# A helical minibinder on a Pseudomonas methyltransferase family protein

The surface this binder covers has two parts. One is a helical stretch where charged side chains surround a methionine and a cysteine. The other is a strand with its flanking loops, offering nonpolar side chains and backbone groups open to hydrogen bonding. Both belong to a methyltransferase family protein from Pseudomonas, and the sequence shown may be one domain of it. The binder has 84 residues and meets this surface with its helices 3 and 4.

Target sequence: MASENYAIKGGRPLPPTSVNQALNFDRDYSRLRNYYETWSVDYDNDVSEENYCGPRMLGDLFDSLLPASEARRPMRIMDACCGTGLVGKELMLRGFSPVDGCDLSPAMTNLARETRAYATLYGGVDLTEHNPMIADNQYDATFCCGAFIEGHLPTEAIHELMRITKNSGLILLSTRCTFYTAEHFDSLLHKLTASRQLSVLPSFMNAAYLNDVQAHYLAFAVNK

Starting binder sequence: MEEALRAAEEFLDRLKPDLGGQSIQDYIDEAERKGDKEALRRAQRLLLKAQRRALREVSSPAVKRAFFQITSKLQERVNELLER

Computed backbone of the complex, before any changes:
Amino acid sequence: MASENYAIKGGRPLPPTSVNQALNFDRDYSRLRNYYETWSVDYDNDVSEENYCGPRMLGDLFDSLLPASEARRPMRIMDACCGTGLVGKELMLRGFSPVDGCDLSPAMTNLARETRAYATLYGGVDLTEHNPMIADNQYDATFCCGAFIEGHLPTEAIHELMRITKNSGLILLSTRCTFYTAEHFDSLLHKLTASRQLSVLPSFMNAAYLNDVQAHYLAFAVNK
Amino acid sequence: MEEALRAAEEFLDRLKPDLGGQSIQDYIDEAERKGDKEALRRAQRLLLKAQRRALREVSSPAVKRAFFQITSKLQERVNELLER
Repeated sequence: MASENYAIKGGRPLPPTSVNQALNFDRDYSRLRNYYETWSVDYDNDVSEENYCGPRMLGDLFDSLLPASEARRPMRIMDACCGTGLVGKELMLRGFSPVDGCDLSPAMTNLARETRAYATLYGGVDLTEHNPMIADNQYDATFCCGAFIEGHLPTEAIHELMRITKNSGLILLSTRCTFYTAEHFDSLLHKLTASRQLSVLPSFMNAAYLNDVQAHYLAFAVNK
Repeated sequence: MEEALRAAEEFLDRLKPDLGGQSIQDYIDEAERKGDKEALRRAQRLLLKAQRRALREVSSPAVKRAFFQITSKLQERVNELLER
């Protein structure tokens, strides 16, 4: 019936070959299988781009933290774990430039290039490691949408997002509510804010994400 | 500020026809008193639908921010009640 390789819960479904390239589920095939069996009940609802609102929610959160659009200065932005480029497209539609993107999968960055929303795209970027091709303190804002979810990005990847973001720069991320608690991302983020490495900004908690799945949309200022 | 909050509350009140004329707050209160988990799940779905509608229909960033903050708190409450 449905192959474990054909679907991605929490985002737009990708062709079978791109599932392995966009996800780290390959490390635990039994977890991937269980994930898709749970998801099969909602398959038709999960595959519609109309039902996935992560990029728009983060775009709205970002706009709410900035001055009125006519008073804004240009900003350098990173879309981390950009996938096929949905955040880049959203940011371009809102008038932001320049936007860079990165993803573990070079195949994903090739697809993201087709959006024409990105100035520079970095494939082969593993956010659990230091990536010397991306400099410290390079971005005014760093986005990470749809990646802090079960079987994808581990929570420690937040440190690489912090490294590439300027002092006083923003990090905007989405995380499934279930991942946030089960993987102790709430604890890690509380440690980072208690040590003043991050400052918490207004956020959208327990909000729409994909169909009936809920996510937190979190914003932080980086302190260095 | 106050105008954005009022506009957000007015947008939320567009749920009343789906709730028999009740506010979403009153609907959740009644569901809690009755232990009616099906009503709480319906409130959850309606709140998420309202958020998607706001993404499409509200142009003001201030109104959207107020709306998402209000609805996120209501969703947190509903989630907690469903876990009991």

Every structure and binding outcome here is computed, and none has been measured in the laboratory. Each variant is built on and compared with the current lead, the best design up to that point, beginning with the starting sequence. Substitutions are always in the binder.

## Polar contacts along helices 3 and 4

Q: The binder's Ser72, in helix 4, rests on the target's Met205 and hydrogen bonds to its backbone. Would S72L be expected to hurt how this binder sticks?

A: Yes, it is predicted to hurt badly, and serine stays. The variant cannot be placed reliably on the target, so its contacts are unknown. Helix 4 probably passes too close to the target's loop to leave room for leucine.

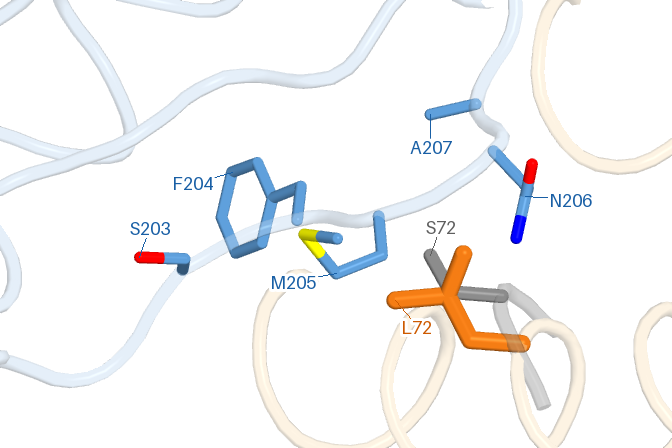
S72L beside target residues Ser203 to Ala207, with the old side chain in gray, the new one in orange and the target's residues in blue. In every panel, a dashed line is a polar contact in that particular model; a bond that most other predictions lack is treated as absent in the text.

Q: The binder's Lys64, in helix 4, lies against the target's Asp60 and forms a salt bridge with it. Suppose someone swaps in K64G. Is that a predicted upgrade?

A: No, it is a large predicted downgrade, and lysine stays. No dependable bound arrangement emerges. Glycine removes the charge pairing and tends to loosen a helix, and either effect could contribute.

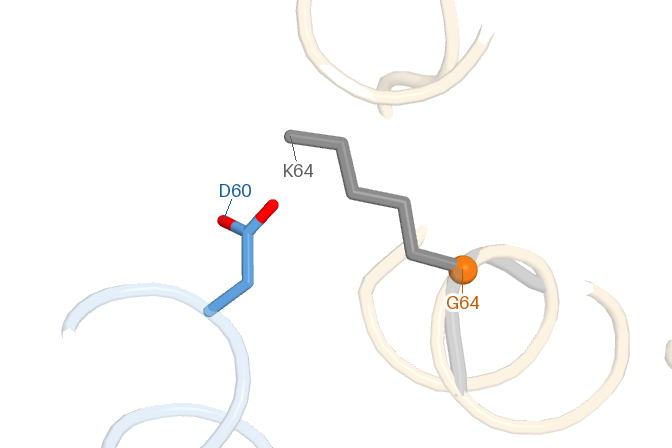
K64G near the target's Asp60, with the variant laid onto the earlier design's pose.

Q: The binder's Arg52, in helix 3, hydrogen bonds to the backbone of the target's Asn51 and Asn211 and leans on Asn51 and Ala208. True or false: with R52A, predicted binding falls below the current lead's.

A: True, it is predicted to bind less well, so arginine stays. Alanine only grazes the target's Cys53, although the binder's Gln51 gains contact with the target's Met57. The likely cost is arginine's reach, since a methyl group can neither span the gap nor donate hydrogen bonds.

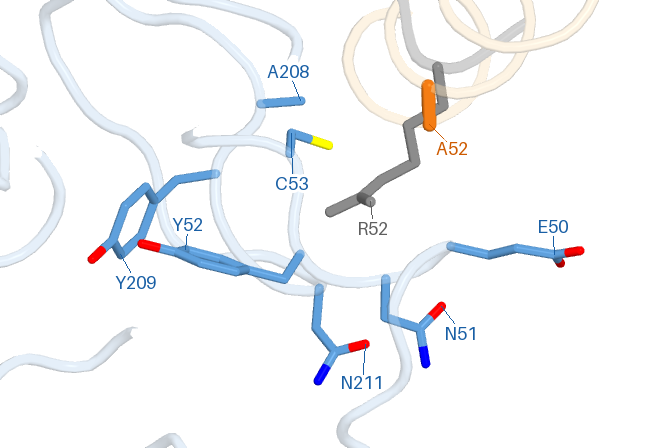
R52A among target residues including Asn51, Cys53, Ala208 and Asn211.

Q: The binder's Gln51, in helix 3, sits against the target's Ala207 and hydrogen bonds to the backbone of Ala208. If we make Q51V, do we lose predicted affinity?

A: Yes, predicted affinity falls sharply, and the current lead stands. The variant's position on the target is uncertain. Valine's side chain cannot hydrogen bond to the strand, and its branched shape suits helices poorly, so it may remove an anchor while also unsettling helix 3.

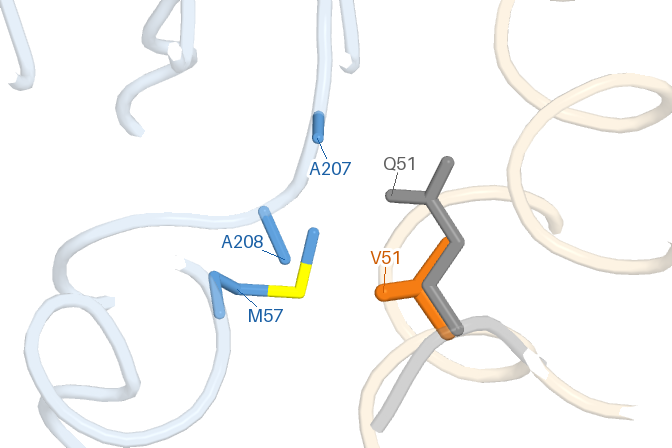
Q51V with the target's Met57, Ala207 and Ala208.

Q: In helix 4, the binder's Ser72 meets the target's Met205, and its Asn79 hydrogen bonds to the target's Gln214. Does S72V with N79Q compromise predicted binding?

A: Yes, the pair severely compromises it in the prediction, and neither is kept. There is no trustworthy complex to inspect. Crowding at position 72 would fit the leucine result, but the longer glutamine might also disturb the bond to Gln214, and this variant cannot separate the two.

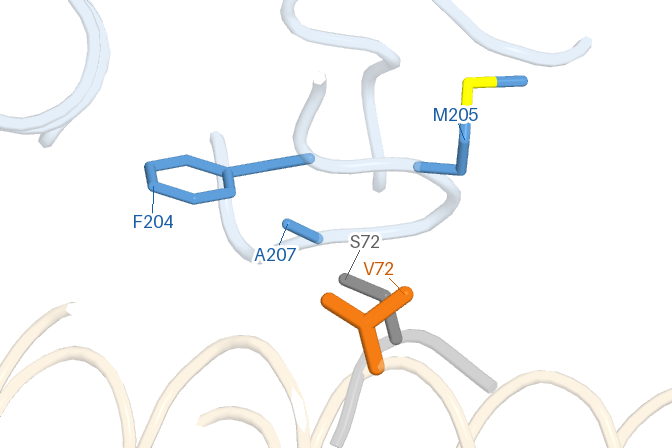
S72V with the target's Phe204, Met205 and Ala207.

## The edges of the site and the face of helix 3

Q: The binder's Arg65, in helix 4, touches the target's Ser64 and Pro202 and hydrogen bonds to the backbone of Ser64. Describe the change in predicted affinity resulting from R65L.

A: Predicted affinity rises greatly, and this variant becomes the current lead. Leucine still rests on Ser64 but gives up the hydrogen bond, and the binder's Arg52 loses its packing against the target's Asn51. These contacts do not explain the gain. Possibly a compact nonpolar side chain costs less to immobilize and shield from water here than a long, charged one.

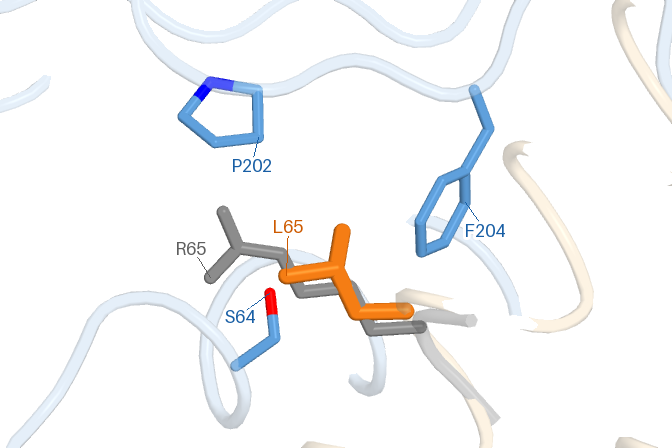
R65L with the target's Ser64, Pro202 and Phe204.

Q: The binder's Arg45, in helix 3, only brushes the target's Asp212. Would R45A hurt predicted binding?

A: No, it likely has no real effect, and the current lead keeps arginine. Alanine makes no lasting contact with the target. The opposite charges were apparently too loosely associated to contribute much.

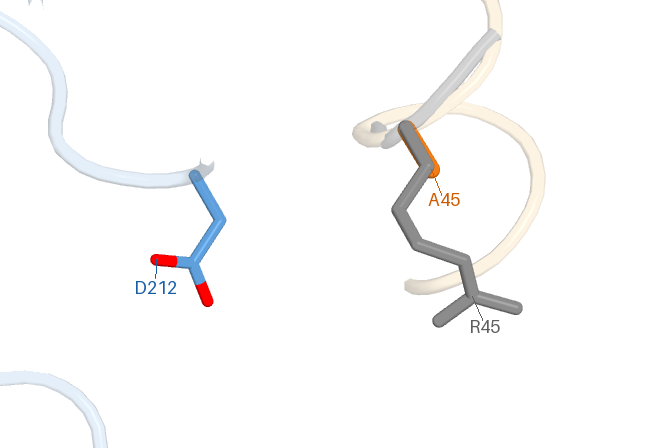
R45A near the target's Asp212.

Q: In helix 3, the binder's Leu48 lies on the target's Ala208, Asp212 and Gln214, while its Leu55 covers the target's Cys53, Arg56 and Met57. Suppose someone swaps in L48Q and L55R. Should we expect an upgrade?

A: No, a steep downgrade is predicted, and both leucines stay. The binder finds no convincing placement. Making both side chains polar probably strips helix 3 of much of its nonpolar footing, though each substitution's share is unknown.

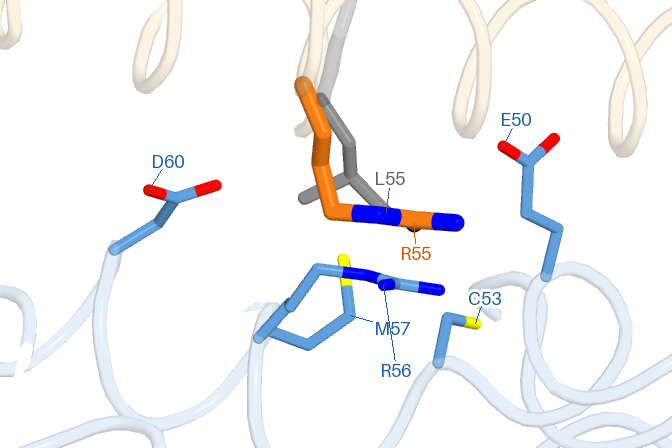
L55R among target residues including Cys53, Arg56, Met57 and Asp60.

Q: The binder's Leu55 covers that same helical patch, and its Gln75, in helix 4, touches the target's Asn206 and Gln214. True or false: with L55R and Q75M, the binder is expected to bind less well than the current lead.

A: True, predicted binding is weaker, and the pair is set aside. Methionine keeps glutamine's partners. The binder's Arg55 loses Cys53 and Met57 and lies against the target's Arg56, bringing like charges together. Repulsion and lost packing are plausible causes, although L55R is not tested alone.

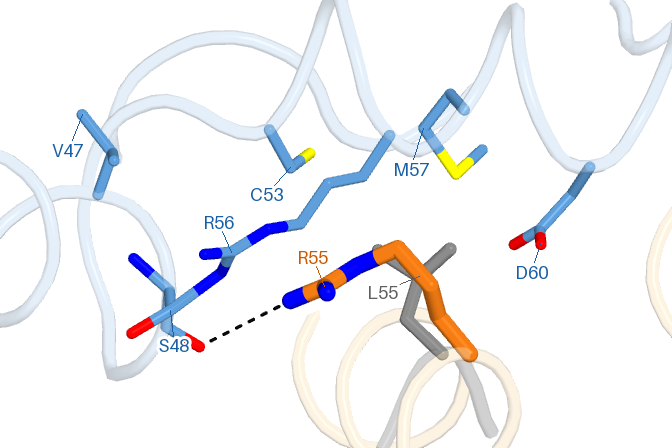
L55R with target residues including Val47, Cys53, Arg56 and Met57.

Q: The binder's Gln69, in helix 4, has only glancing contact with the target's Pro202 and Ser203. If we make Q69T, do we lose predicted affinity?

A: No, predicted affinity is kept, and the current lead is unchanged. The shorter threonine has no consistent partner on the target, which suggests that this position adds little to the interface.

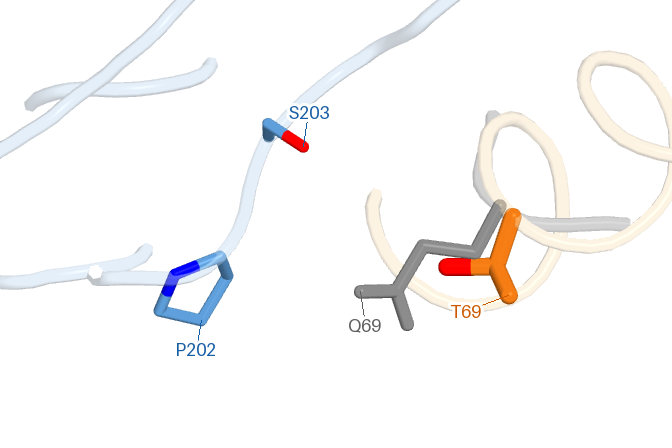
Q69T near the target's Pro202 and Ser203.

Q: The binder's Arg56, in helix 3, just reaches the target's own Arg56, and the binder's Gln75 lies on the target's Asn206 and Gln214. Does R56D with Q75M compromise predicted binding?

A: No, it is a predicted improvement, and both substitutions enter the current lead. The binder's Asp56 forms a salt bridge with the target's Arg56, while Met75 keeps the same neighbors. Elsewhere, the binder's Leu48 leaves the target's Gln214, and its Arg52 loses a hydrogen bond to the backbone of the target's Glu50. Turning like charges into an attracting pair is a reasonable explanation, but methionine may contribute too.

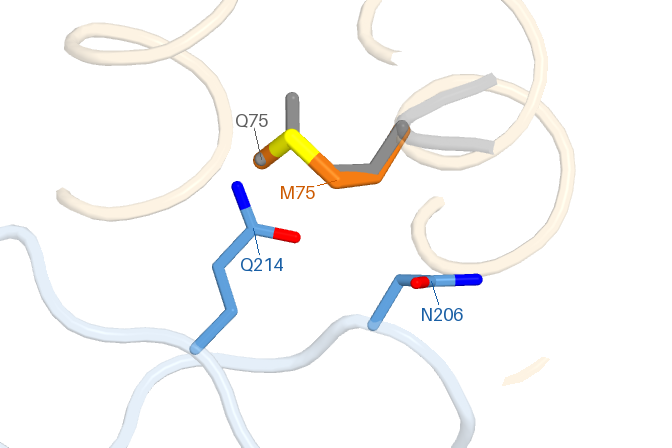
Q75M with the target's Asn206 and Gln214.

## Helix 4 beside the target's loop

Q: The binder's Ser72 still touches the target's Met205 and hydrogen bonds to its backbone. How does predicted affinity change with S72G?

A: It rises in the prediction, and glycine joins the current lead. Gly72 only skims the target's Met205 and Asn206, but the binder's Pro61 now meets the target's Ser64, and its Leu65 reaches the target's Pro202. Removing the side chain may let helix 4 settle closer. That would also fit the leucine and valine variants, with small size mattering more here than serine's hydrogen bond.

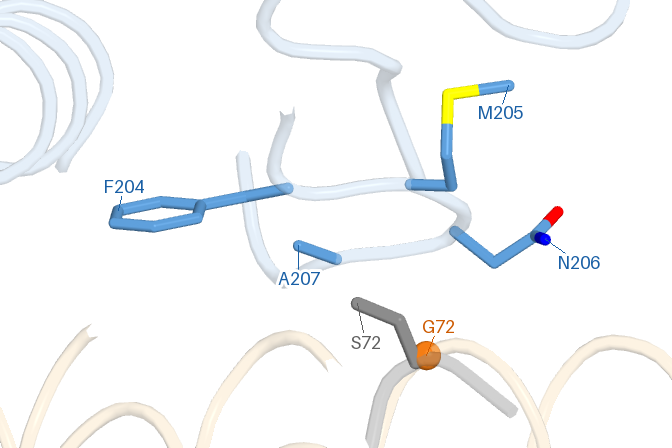
S72G beside target residues Phe204 to Ala207.

Q: The binder's Glu76, in helix 4, makes faint contact with the target's Asn206. Would E76R be expected to hurt binding?

A: No, no real effect is predicted, and glutamate stays. Arginine touches Asn206 just as lightly. With only a neutral partner at the limit of its reach, the sign of the charge seems unimportant.

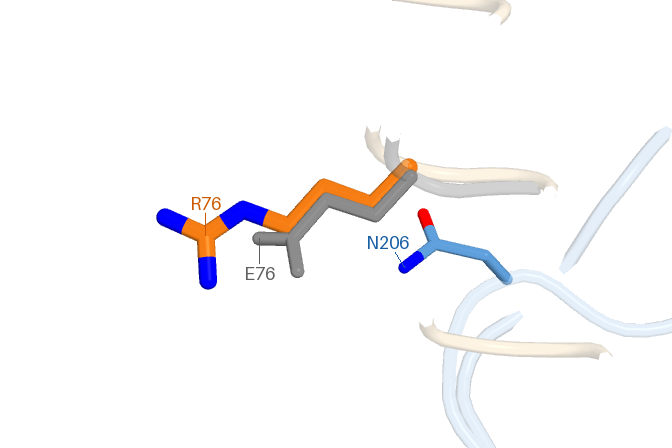
E76R near the target's Asn206.

Q: The binder's Lys73, also in helix 4, has no regular target partner, while its Glu76 grazes the target's Asn206. Suppose someone swaps in K73R and E76K. Is that a predicted upgrade?

A: No, the prediction is more of a wash, and neither is carried forward. Arg73 stays clear of the target and Lys76 only brushes Asn206, while the binder's Leu65 slips off the target's Ser64. Both substituted side chains probably face mostly water.

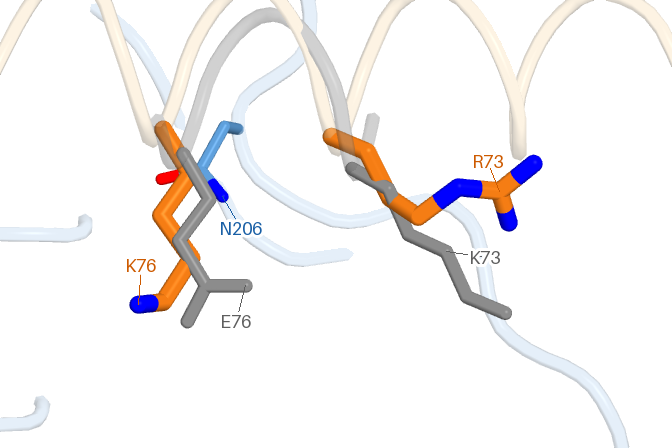
E76K and K73R, shown with the target's Asn206.

## Helix 4 from the target's helix to its strand

Q: The binder's Pro61, at the start of helix 4, rests on the target's Ser64. True or false: with P61S, predicted binding no longer matches the current lead's.

A: False, it is predicted to bind about as well, and proline stays. Serine keeps the contact with Ser64, although the binder's Leu65 loses its own. The proline ring appears unnecessary for this contact.

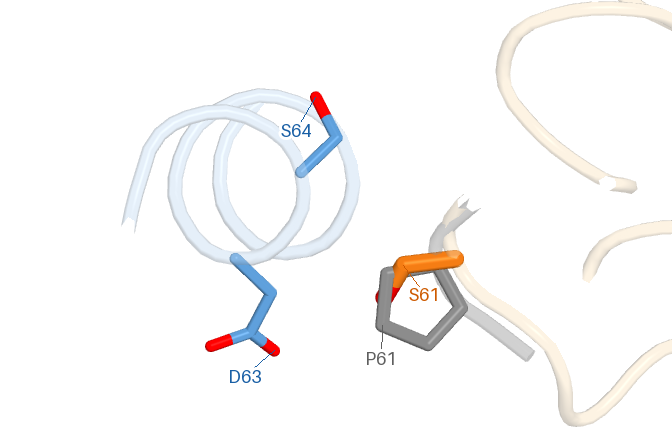
P61S with the target's Asp63 and Ser64.

Q: The binder's Phe68, in helix 4, sits on the target's Met57 and Phe204. If we make F68M, do we lose predicted affinity?

A: No, predicted affinity holds, and the current lead retains phenylalanine. Methionine reaches the same residues, so a flexible nonpolar chain seems to serve as well as an aromatic ring.

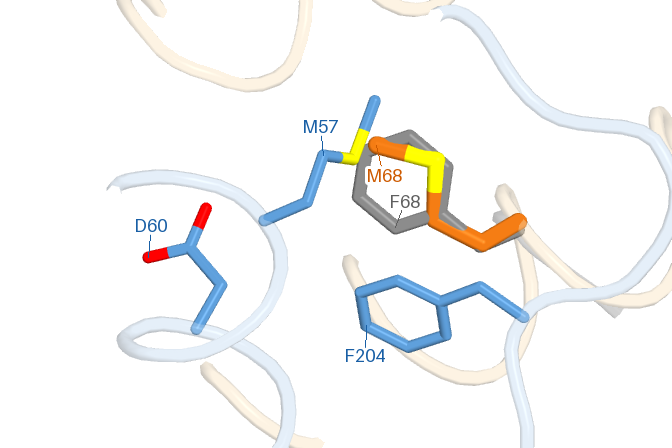
F68M with the target's Met57, Asp60 and Phe204.

Q: The binder's Lys64 forms a salt bridge with the target's Asp60, and its Met75 lies on the target's Asn206 and Gln214. Does K64H with M75Y compromise predicted binding?

A: Yes, the predicted loss is large, and both are rejected. Histidine touches and hydrogen bonds to Asp60 but forms no salt bridge. Tyrosine keeps methionine's partners and hydrogen bonds to Gln214, while the binder's Asn79 loses its bond to that residue. The binder's Leu48 shifts from the target's Asp212 to Gln214, and its Leu65 leaves the target's Ser64. Histidine is mostly uncharged at neutral pH, so a lost charge pair would fit K64G, but tyrosine's bulk may also be responsible.

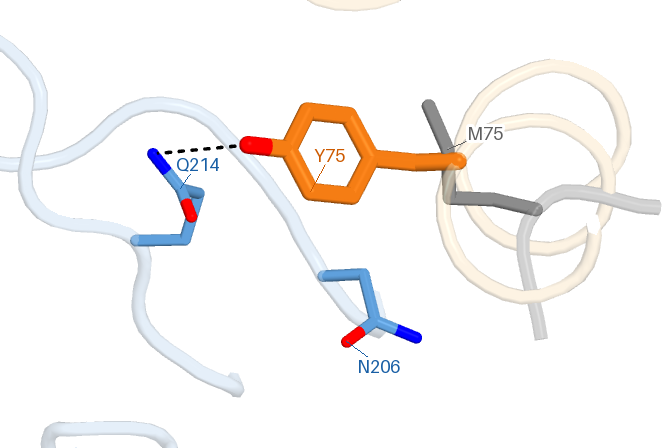
M75Y with the target's Asn206 and Gln214.

Q: The binder's Phe68 covers the target's Met57 and Phe204, and its Met75 covers the target's Asn206 and Gln214. Describe the change in predicted affinity from F68S with M75V.

A: Predicted affinity holds steady, and the current lead stands. Ser68 keeps only Phe204, and Val75 only Asn206. Meanwhile, the binder's Leu48 gains the target's Gln214, its Gln51 hydrogen bonds to the backbone of the target's Asn206, and its Arg52 meets the target's Cys53, though its Leu65 loses the target's Ser64. Added contact along helix 3 may offset what helix 4 gives up.

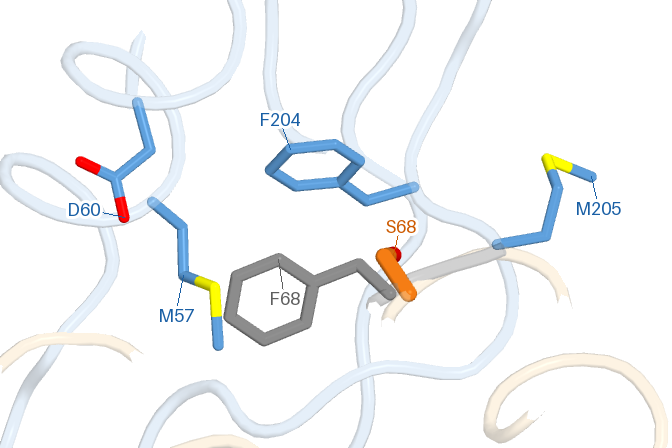
F68S with the target's Met57, Asp60, Phe204 and Met205.

## The whole interface

The best design of the series carries R56D, R65L, S72G and Q75M, and is predicted to bind far better than the start.

Final binder sequence: MEEALRAAEEFLDRLKPDLGGQSIQDYIDEAERKGDKEALRRAQRLLLKAQRRALDEVSSPAVKLAFFQITGKLMERVNELLER

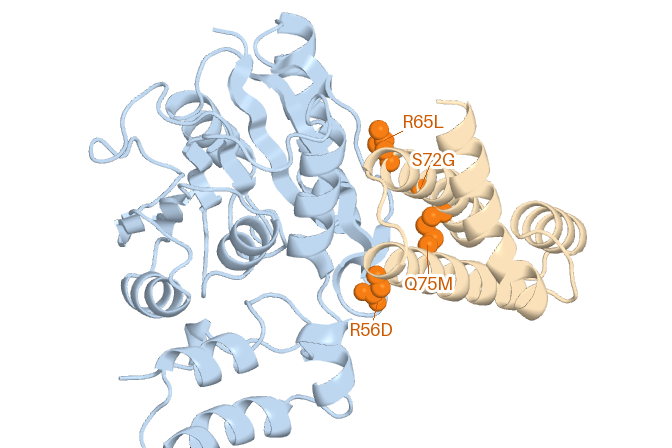
The whole final complex, with the target in pale blue, the binder in pale orange and the side chains that differ from the start as orange spheres.

On the binder's helix 3, the predictions favor long polar side chains that reach the target's backbone, namely Gln51 and Arg52. They also favor leucines at 48 and 55 for packing, and an acid at 56 opposite the target's Arg56, although that evidence comes from paired substitutions.

On helix 4, they favor Lys64 against the target's Asp60, leucine over arginine at 65, and glycine at 72 beside the target's loop. The binder's Phe68 and Met75 supply packing but tolerate some replacements, and its Asn79 hydrogen bonds to the target's Gln214. Binder positions 45, 61, 69, 73 and 76 appear permissive for the substitutions tried.

The predictions argue against bulk at binder position 72, short nonpolar side chains at 51 or 52, and removing the lysine at 64. Less directly, they also disfavor a positive charge at 55, beside the target's Arg56.